Researcher: A leucine on one helix of the target, the PrpR N-terminal domain-containing protein from a Sinobaca species, meets two helices of an 81-residue minibinder.

The target sequence is: MIVKIGILAPYRGLEHVVLDQAAQIDGIEIEVSVTREVDALRQAALLEERGVDVLVSRGLTAETIKGSVSVPLIEIEVSGFDILRTLLLVKGTKEQARVIGFPSVCSGVSEVSKLLAFSIPYTQVNTTAETERAVQAAWEAGTSLIIGDAVTMSFAEKFGLKGIMITSGKESVAQAIQQARQIGHVLLKKNRKRRPINR

The starting binder is: MEELKKKFDKKYDEFFKKLKEKLEKERGEELADVLAQNVLSNPSNFDYLVDRFDLSDELIEKFDEISNDEEYKELYKKFKQ

Co-folded model of the target and the binder:
Amino acid sequence: MIVKIGILAPYRGLEHVVLDQAAQIDGIEIEVSVTREVDALRQAALLEERGVDVLVSRGLTAETIKGSVSVPLIEIEVSGFDILRTLLLVKGTKEQARVIGFPSVCSGVSEVSKLLAFSIPYTQVNTTAETERAVQAAWEAGTSLIIGDAVTMSFAEKFGLKGIMITSGKESVAQAIQQARQIGHVLLKKNRKRRPINR
Amino acid sequence: MEELKKKFDKKYDEFFKKLKEKLEKERGEELADVLAQNVLSNPSNFDYLVDRFDLSDELIEKFDEISNDEEYKELYKKFKQ
């Protein structure tokens, strides 16, 4: 029994991690769409039309399609390891840096940066509109390096700011794919029907 | 437009694999992954990463090969993250 998993990746680097991890998991078929947040609803609908059993996404892309899809949606979590790897790109920087992200990301940055013995300011956001305003405010305040998701990077580019993407590593991706496989198996078993035998 | 997207995907995938392999040899698997994802997802900040991590001339040359390709530049503007 093969579970079809559709993955909406907000940036191209995530596609490579997904394909690498999926190759190590039996009983699944993966379709990946590298999708900007503004196109997420349309791409999710296309994946559902192609018969995926489960959708996987992360961050603002996942928030955008939540409630609009008819199949289960599994979210790729941003783990402490994801945050650690990302912060290693900026530890000790001379740039005026700021993290812009969801409350959970900002909380993780606060904890991990303490373990790395440095401090980095952050701004919590929950929506695309809040993200745009936060990037603009950071630019006006003299920030030169922004750390955040793909949506944050798009706004940083508009203002000519340097950006570091918070990326998902193999552990977070593998966990989401396994969860999607498990949920898809349950749903496929529930949807099986014996053909009626007429006498 | 679909032919252009296919060419972009191919060039991107080839460069990503080569970049990641070189970074793995120089920096180890974990840092290579986060660097490769960042370089290819936000290439306008490549100079920061070059300076920050003292990336080798070989890696700089590979990045310049892709980033200076006029066809790639046009495709990147259309399909960037």

How do they fit together?

Modeller: Every structure and binding outcome here is a computed prediction, not a measurement. That leucine, target L89, lies against binder V34, L35 and F53. Binder N38, N42 and N45 hydrogen-bond to the backbone of a target strand, while the first binder helix meets target R12 and H16.

Researcher: What do the binder replacements Y12L and E29N do?

Modeller: The pair is predicted to be harmful. Binder Y12 originally rests against target R12, and binder E29 only grazes target K170. The variant cannot be placed reliably on the target, so its contacts offer no explanation. The starting design remains the current lead.

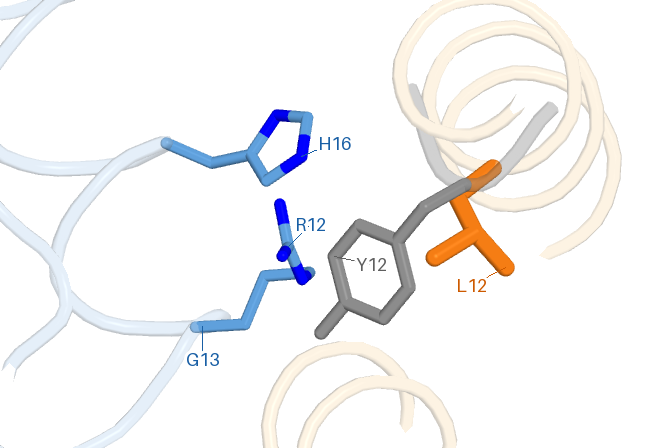
Y12L is shown near target R12, G13 and H16, with the old side chain gray, the new one orange and target residues blue. The close-ups each come from a single predicted structure, whose polar contacts are dashed; some don't hold up in repeat predictions, and the text doesn't count them.

Researcher: What about F16Y with R52K?

Modeller: Predicted binding is stronger, and this becomes the current lead. Tyrosine preserves the aromatic contact with target H16. In the third binder helix, lysine keeps arginine's hydrogen bond to the target K91 backbone, loses the one to L89 and lies against V90. Neither replacement can be credited alone.

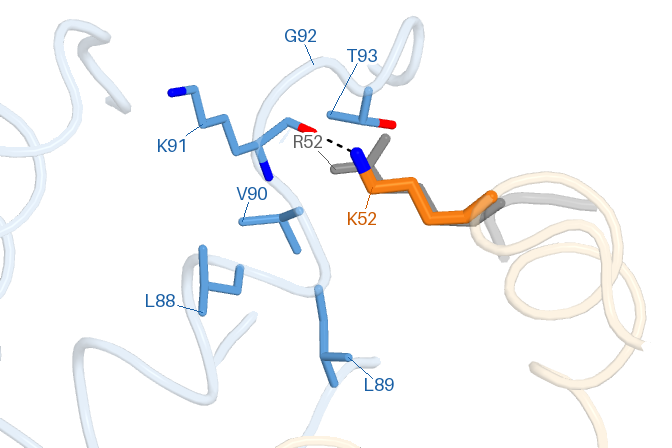
R52K is shown beside target L89, V90 and K91.

Researcher: And Y16H with N45H?

Modeller: They weaken predicted binding, so neither is kept. In the current lead, Y16 contacts target H16, and N45 bonds to the target G163 backbone. Histidine might fit either spot poorly, but the variant's placement is too uncertain to tell.

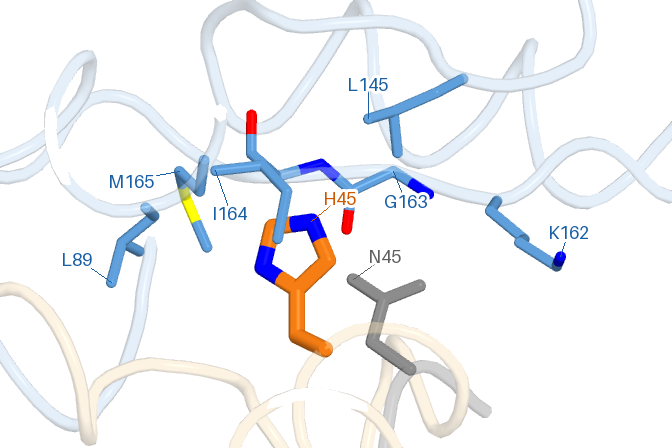
N45H is shown near target G163 and I164, with the variant laid onto the earlier design's pose.

Researcher: How do N45S and Q81I fare?

Modeller: This variant is predicted to be helpful and becomes the current lead. The smaller serine gives up the hydrogen bond to target G163, while the binder's last residue trades a faint contact with target R36 for one with R12. Binder N42 gains contact with target M153, and binder L49 with target I164. That packing may outweigh the lost bond and a lost salt bridge from binder K80 to target E157.

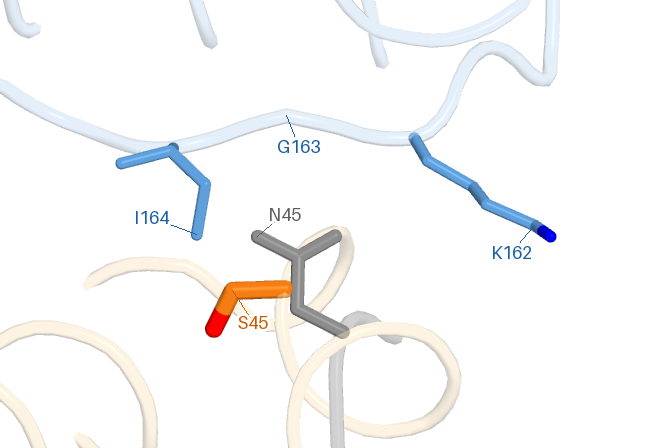
N45S is shown beside target K162, G163 and I164.

Researcher: What does Q37K do alone?

Modeller: Predicted binding is far weaker, and glutamine stays. From the second binder helix, Q37 fits against target G13 and T167, whereas lysine contacts target V17 instead. A longer, charged side chain seems ill suited here, with no salt bridge to compensate.

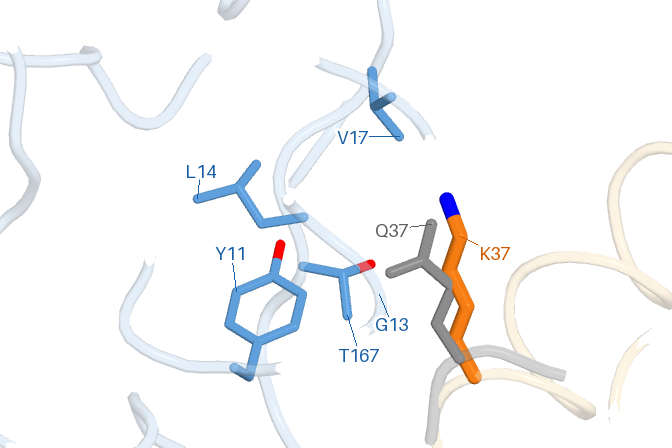
Q37K is shown among target G13, V17 and T167.

Researcher: What happens with V34K and N42W?

Modeller: Together they are predicted to be harmful and are dropped. Lysine retains valine's contacts with target R85 and L89, adding a salt bridge to D82 and hydrogen bonds to T167. Tryptophan, in a binder loop, covers more of the target helix around M153 but loses asparagine's bond to the G163 backbone. That loss, or the cost of partly burying a charge, may outweigh the gains.

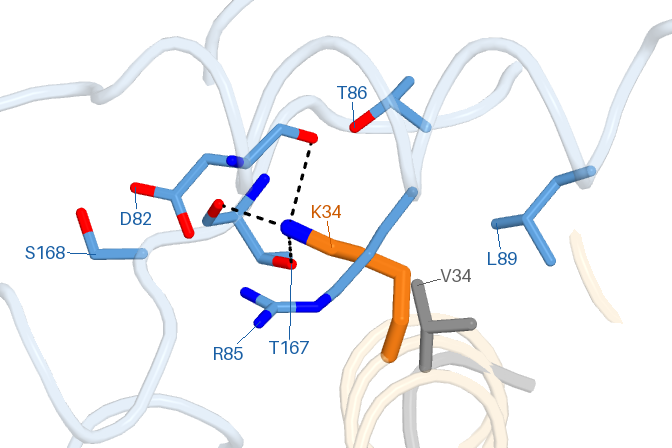
V34K is shown with target D82, R85, L89 and T167.

Researcher: Does E30Q matter?

Modeller: It is predicted to be harmless, with binding about unchanged, and the current lead keeps E30. A salt bridge from the second binder helix to target R85 becomes a hydrogen bond, suggesting that a neutral polar partner is enough.

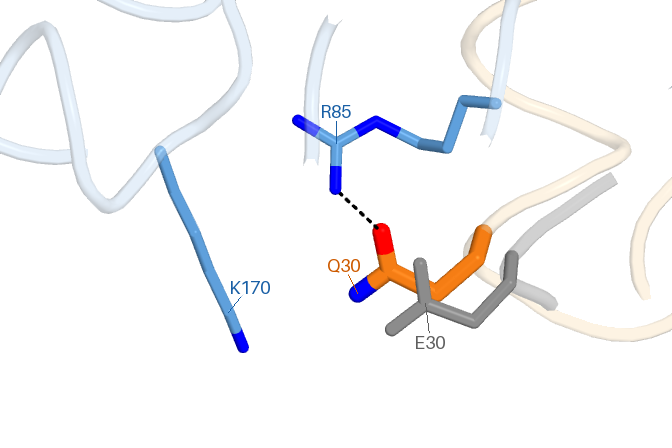
E30Q is shown near target R85 and K170.

Researcher: How about Y12R and S45A?

Modeller: Binding is predicted to weaken, so the current lead stands. The new arginine leaves tyrosine's partner, target R12, and pairs with target D20, while alanine only brushes target L89. The binder sits differently overall, possibly in part because the two arginines repel.

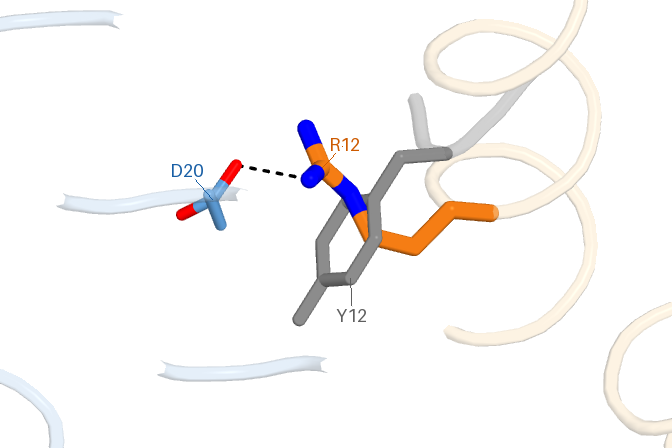
Y12R is shown with target D20, with the old binder laid onto the new pose.

Researcher: What comes of N38H with Y48F?

Modeller: Predicted binding falls sharply, and the variant is set aside. Histidine keeps the bond to the target M165 backbone but now presses against L89, I164 and T167. Phenylalanine keeps tyrosine's packing but, lacking the hydroxyl, loses its bond to the target L89 backbone. Binder L35 and L49 also lose contact with that leucine. Crowding by histidine is plausible, though the pair does not isolate it.

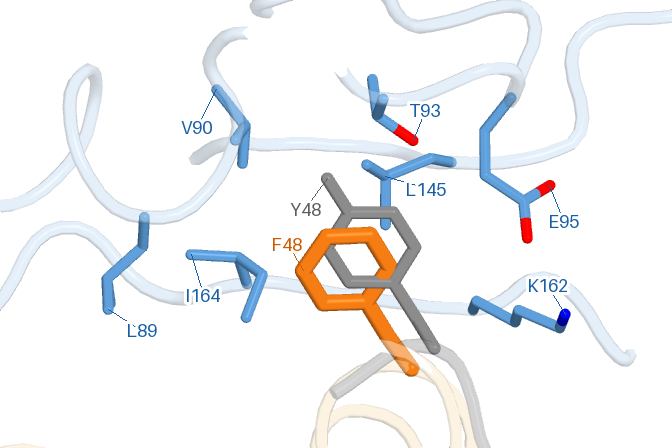
Y48F is shown among target L89, V90, L145 and I164.

Researcher: And N38E, V50E, K52I and I81Q together?

Modeller: The set is predicted to be very harmful, and none is kept. Beforehand, binder N38 and K52 bond to the target backbone at M165 and K91, binder V50 has no lasting contact, and binder I81 skims target R12. No dependable arrangement emerges afterward. Glutamate's side chain cannot donate a hydrogen bond as asparagine's does, which might contribute.

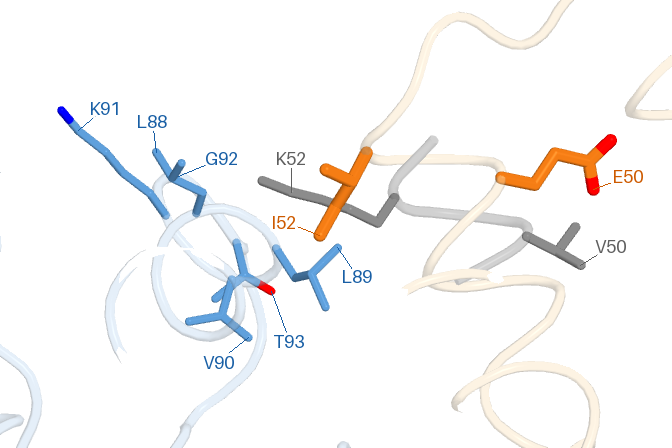
K52I and V50E are shown with target L89, V90 and K91.

Researcher: What if K52I comes with Y16D?

Modeller: Predicted binding is weaker, leaving the current lead in place. Isoleucine exchanges the bond to the target K91 backbone for packing against E95, L145 and I164. Aspartate hydrogen-bonds to target H16, but the aromatic contact disappears, and binder D13 also stops packing there. Either exchange could be responsible.

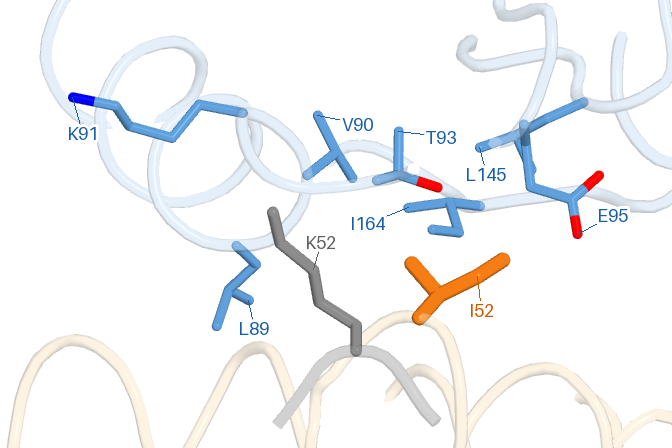
K52I is shown with target K91, E95, L145 and I164.

Researcher: How do Y12L, L40I, Y48F and D51E fare?

Modeller: They are predicted to be helpful, and all four enter the current lead. Leucine maintains the contact with target R12, and binder I40 joins it where L40 had no stable contact. Binder F48 loses the bond to the target L89 backbone but adds V90 to its packing partners. Binder position 51 makes no consistent contact either way. Extra nonpolar packing may explain the gain. Y12L and Y48F both appear in earlier rejected variants, so a group's outcome does not settle each member's worth.

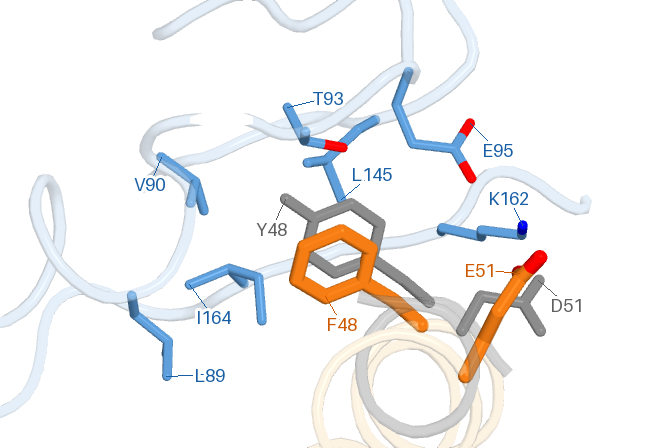
Y48F and D51E are shown with target V90, E95, L145 and I164.

Researcher: What about K5R, N38S, E51D and K52F?

Modeller: This combination lowers predicted binding and is not retained. Binder position 5 no longer sits near the like charge of target R12, and 51 remains out of contact. Serine keeps the backbone bond to target M165 but loses the packing there. Phenylalanine meets target V90 and T93 without bonding to K91. The binder also shifts, making the cause hard to assign.

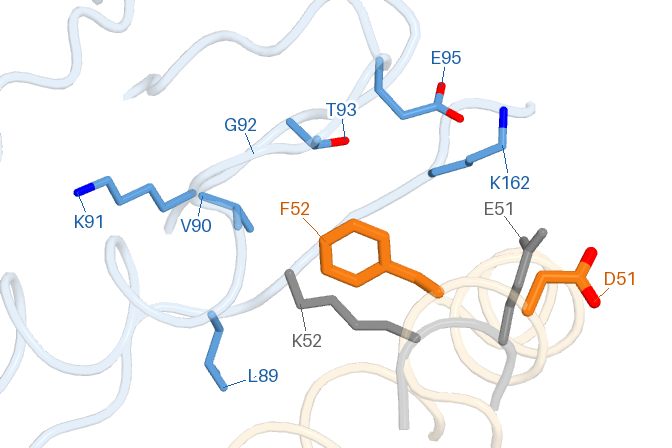
K52F and E51D are shown with target V90, K91 and T93.

Researcher: And L12M with V34E?

Modeller: The prediction is that they are harmful, so both are left out. Methionine touches target R12 as leucine does. Glutamate gains a salt bridge to target R85 and a hydrogen bond to T167, but binder Q37 loses its bonds to target Y11 and S168. As with V34K, a charge beside target L89 may cost more than it returns.

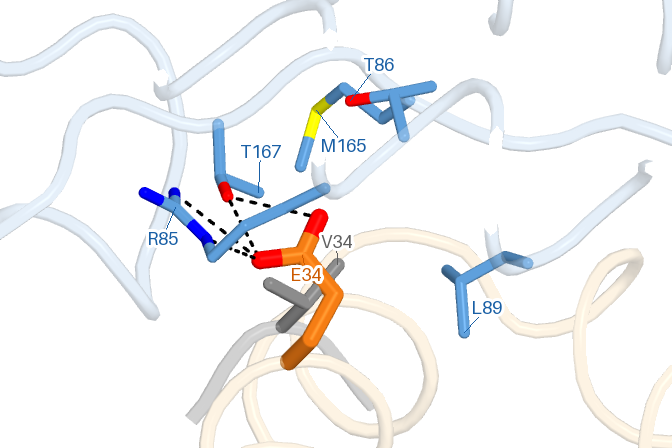
V34E is shown among target R85, L89 and T167.

Researcher: What do S45F and L55P do?

Modeller: Predicted binding is much weaker, and the current lead is unchanged. Phenylalanine lies against target L89 and I164, but binder positions 44 and 45 lose hydrogen bonds to target G163, and binder F48 loses target V90 and T93. Binder position 55 has no steady contact before or after. The bulky ring may disturb the fit along the strand, or proline may distort its own loop.

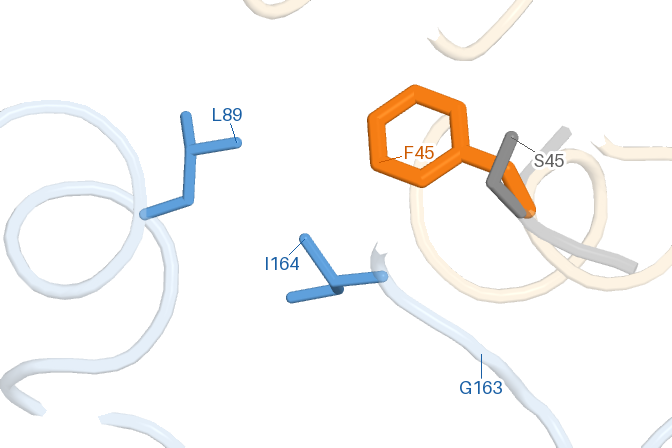
S45F is shown beside target L89, G163 and I164.

Researcher: What is the effect of F63Y?

Modeller: It strengthens predicted binding and is kept. Neither ring, in the fourth binder helix, makes a lasting target contact. Elsewhere, binder I81 gains contact with target V34, binder K5 no longer lies near target R12, and binder S44 loses a bond to target G163. The effect seems indirect, and the contacts do not establish its cause.

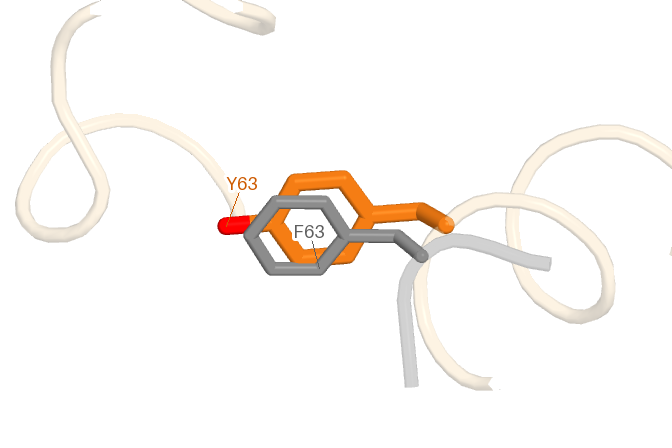
F63Y is shown with no target residue close enough to be drawn.

Researcher: Which design comes out best overall?

Modeller: That last variant, with predicted binding far stronger than the start. It carries Y12L, F16Y, L40I, N45S, Y48F, D51E, R52K, F63Y and Q81I.

Its sequence is: MEELKKKFDKKLDEFYKKLKEKLEKERGEELADVLAQNVISNPSSFDFLVEKFDLSDELIEKYDEISNDEEYKELYKKFKI

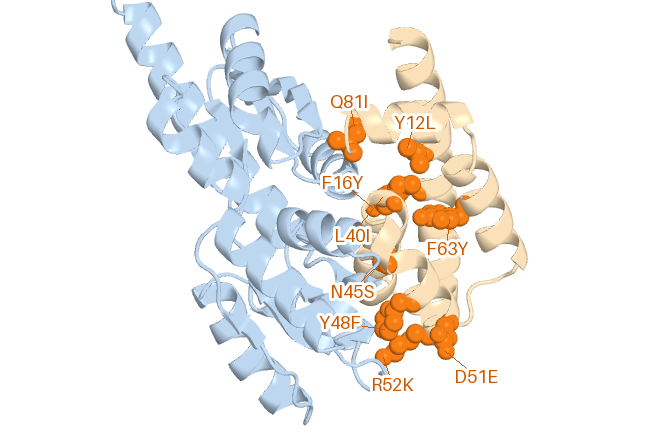
The whole final complex is shown with the target pale blue, the binder pale orange and side chains that differ from the start as orange spheres.

Researcher: So what does this target want from a binder?

Modeller: The predictions favor nonpolar binder residues around target L89 and I164, namely V34, L35, F48, L49 and F53. They also favor hydrogen bonds to the target backbone, from binder N38, N42, S44 and a small S45 along the strand at G163 and M165, and from binder K52 at L89 and K91. Binder L12 and I40 supply packing against target R12, with binder D9 balancing its charge, while the binder's aromatic Y16 suits target H16.

Single replacements give the clearest evidence: binder position 37 prefers glutamine to lysine, 30 accepts glutamate or glutamine, and 63 prefers tyrosine to phenylalanine. Less certainly, since these come in groups, the predictions argue against charges at binder positions 12, 16 and 34, bulk at 42 and 45, replacing N38, and nonpolar side chains at 52.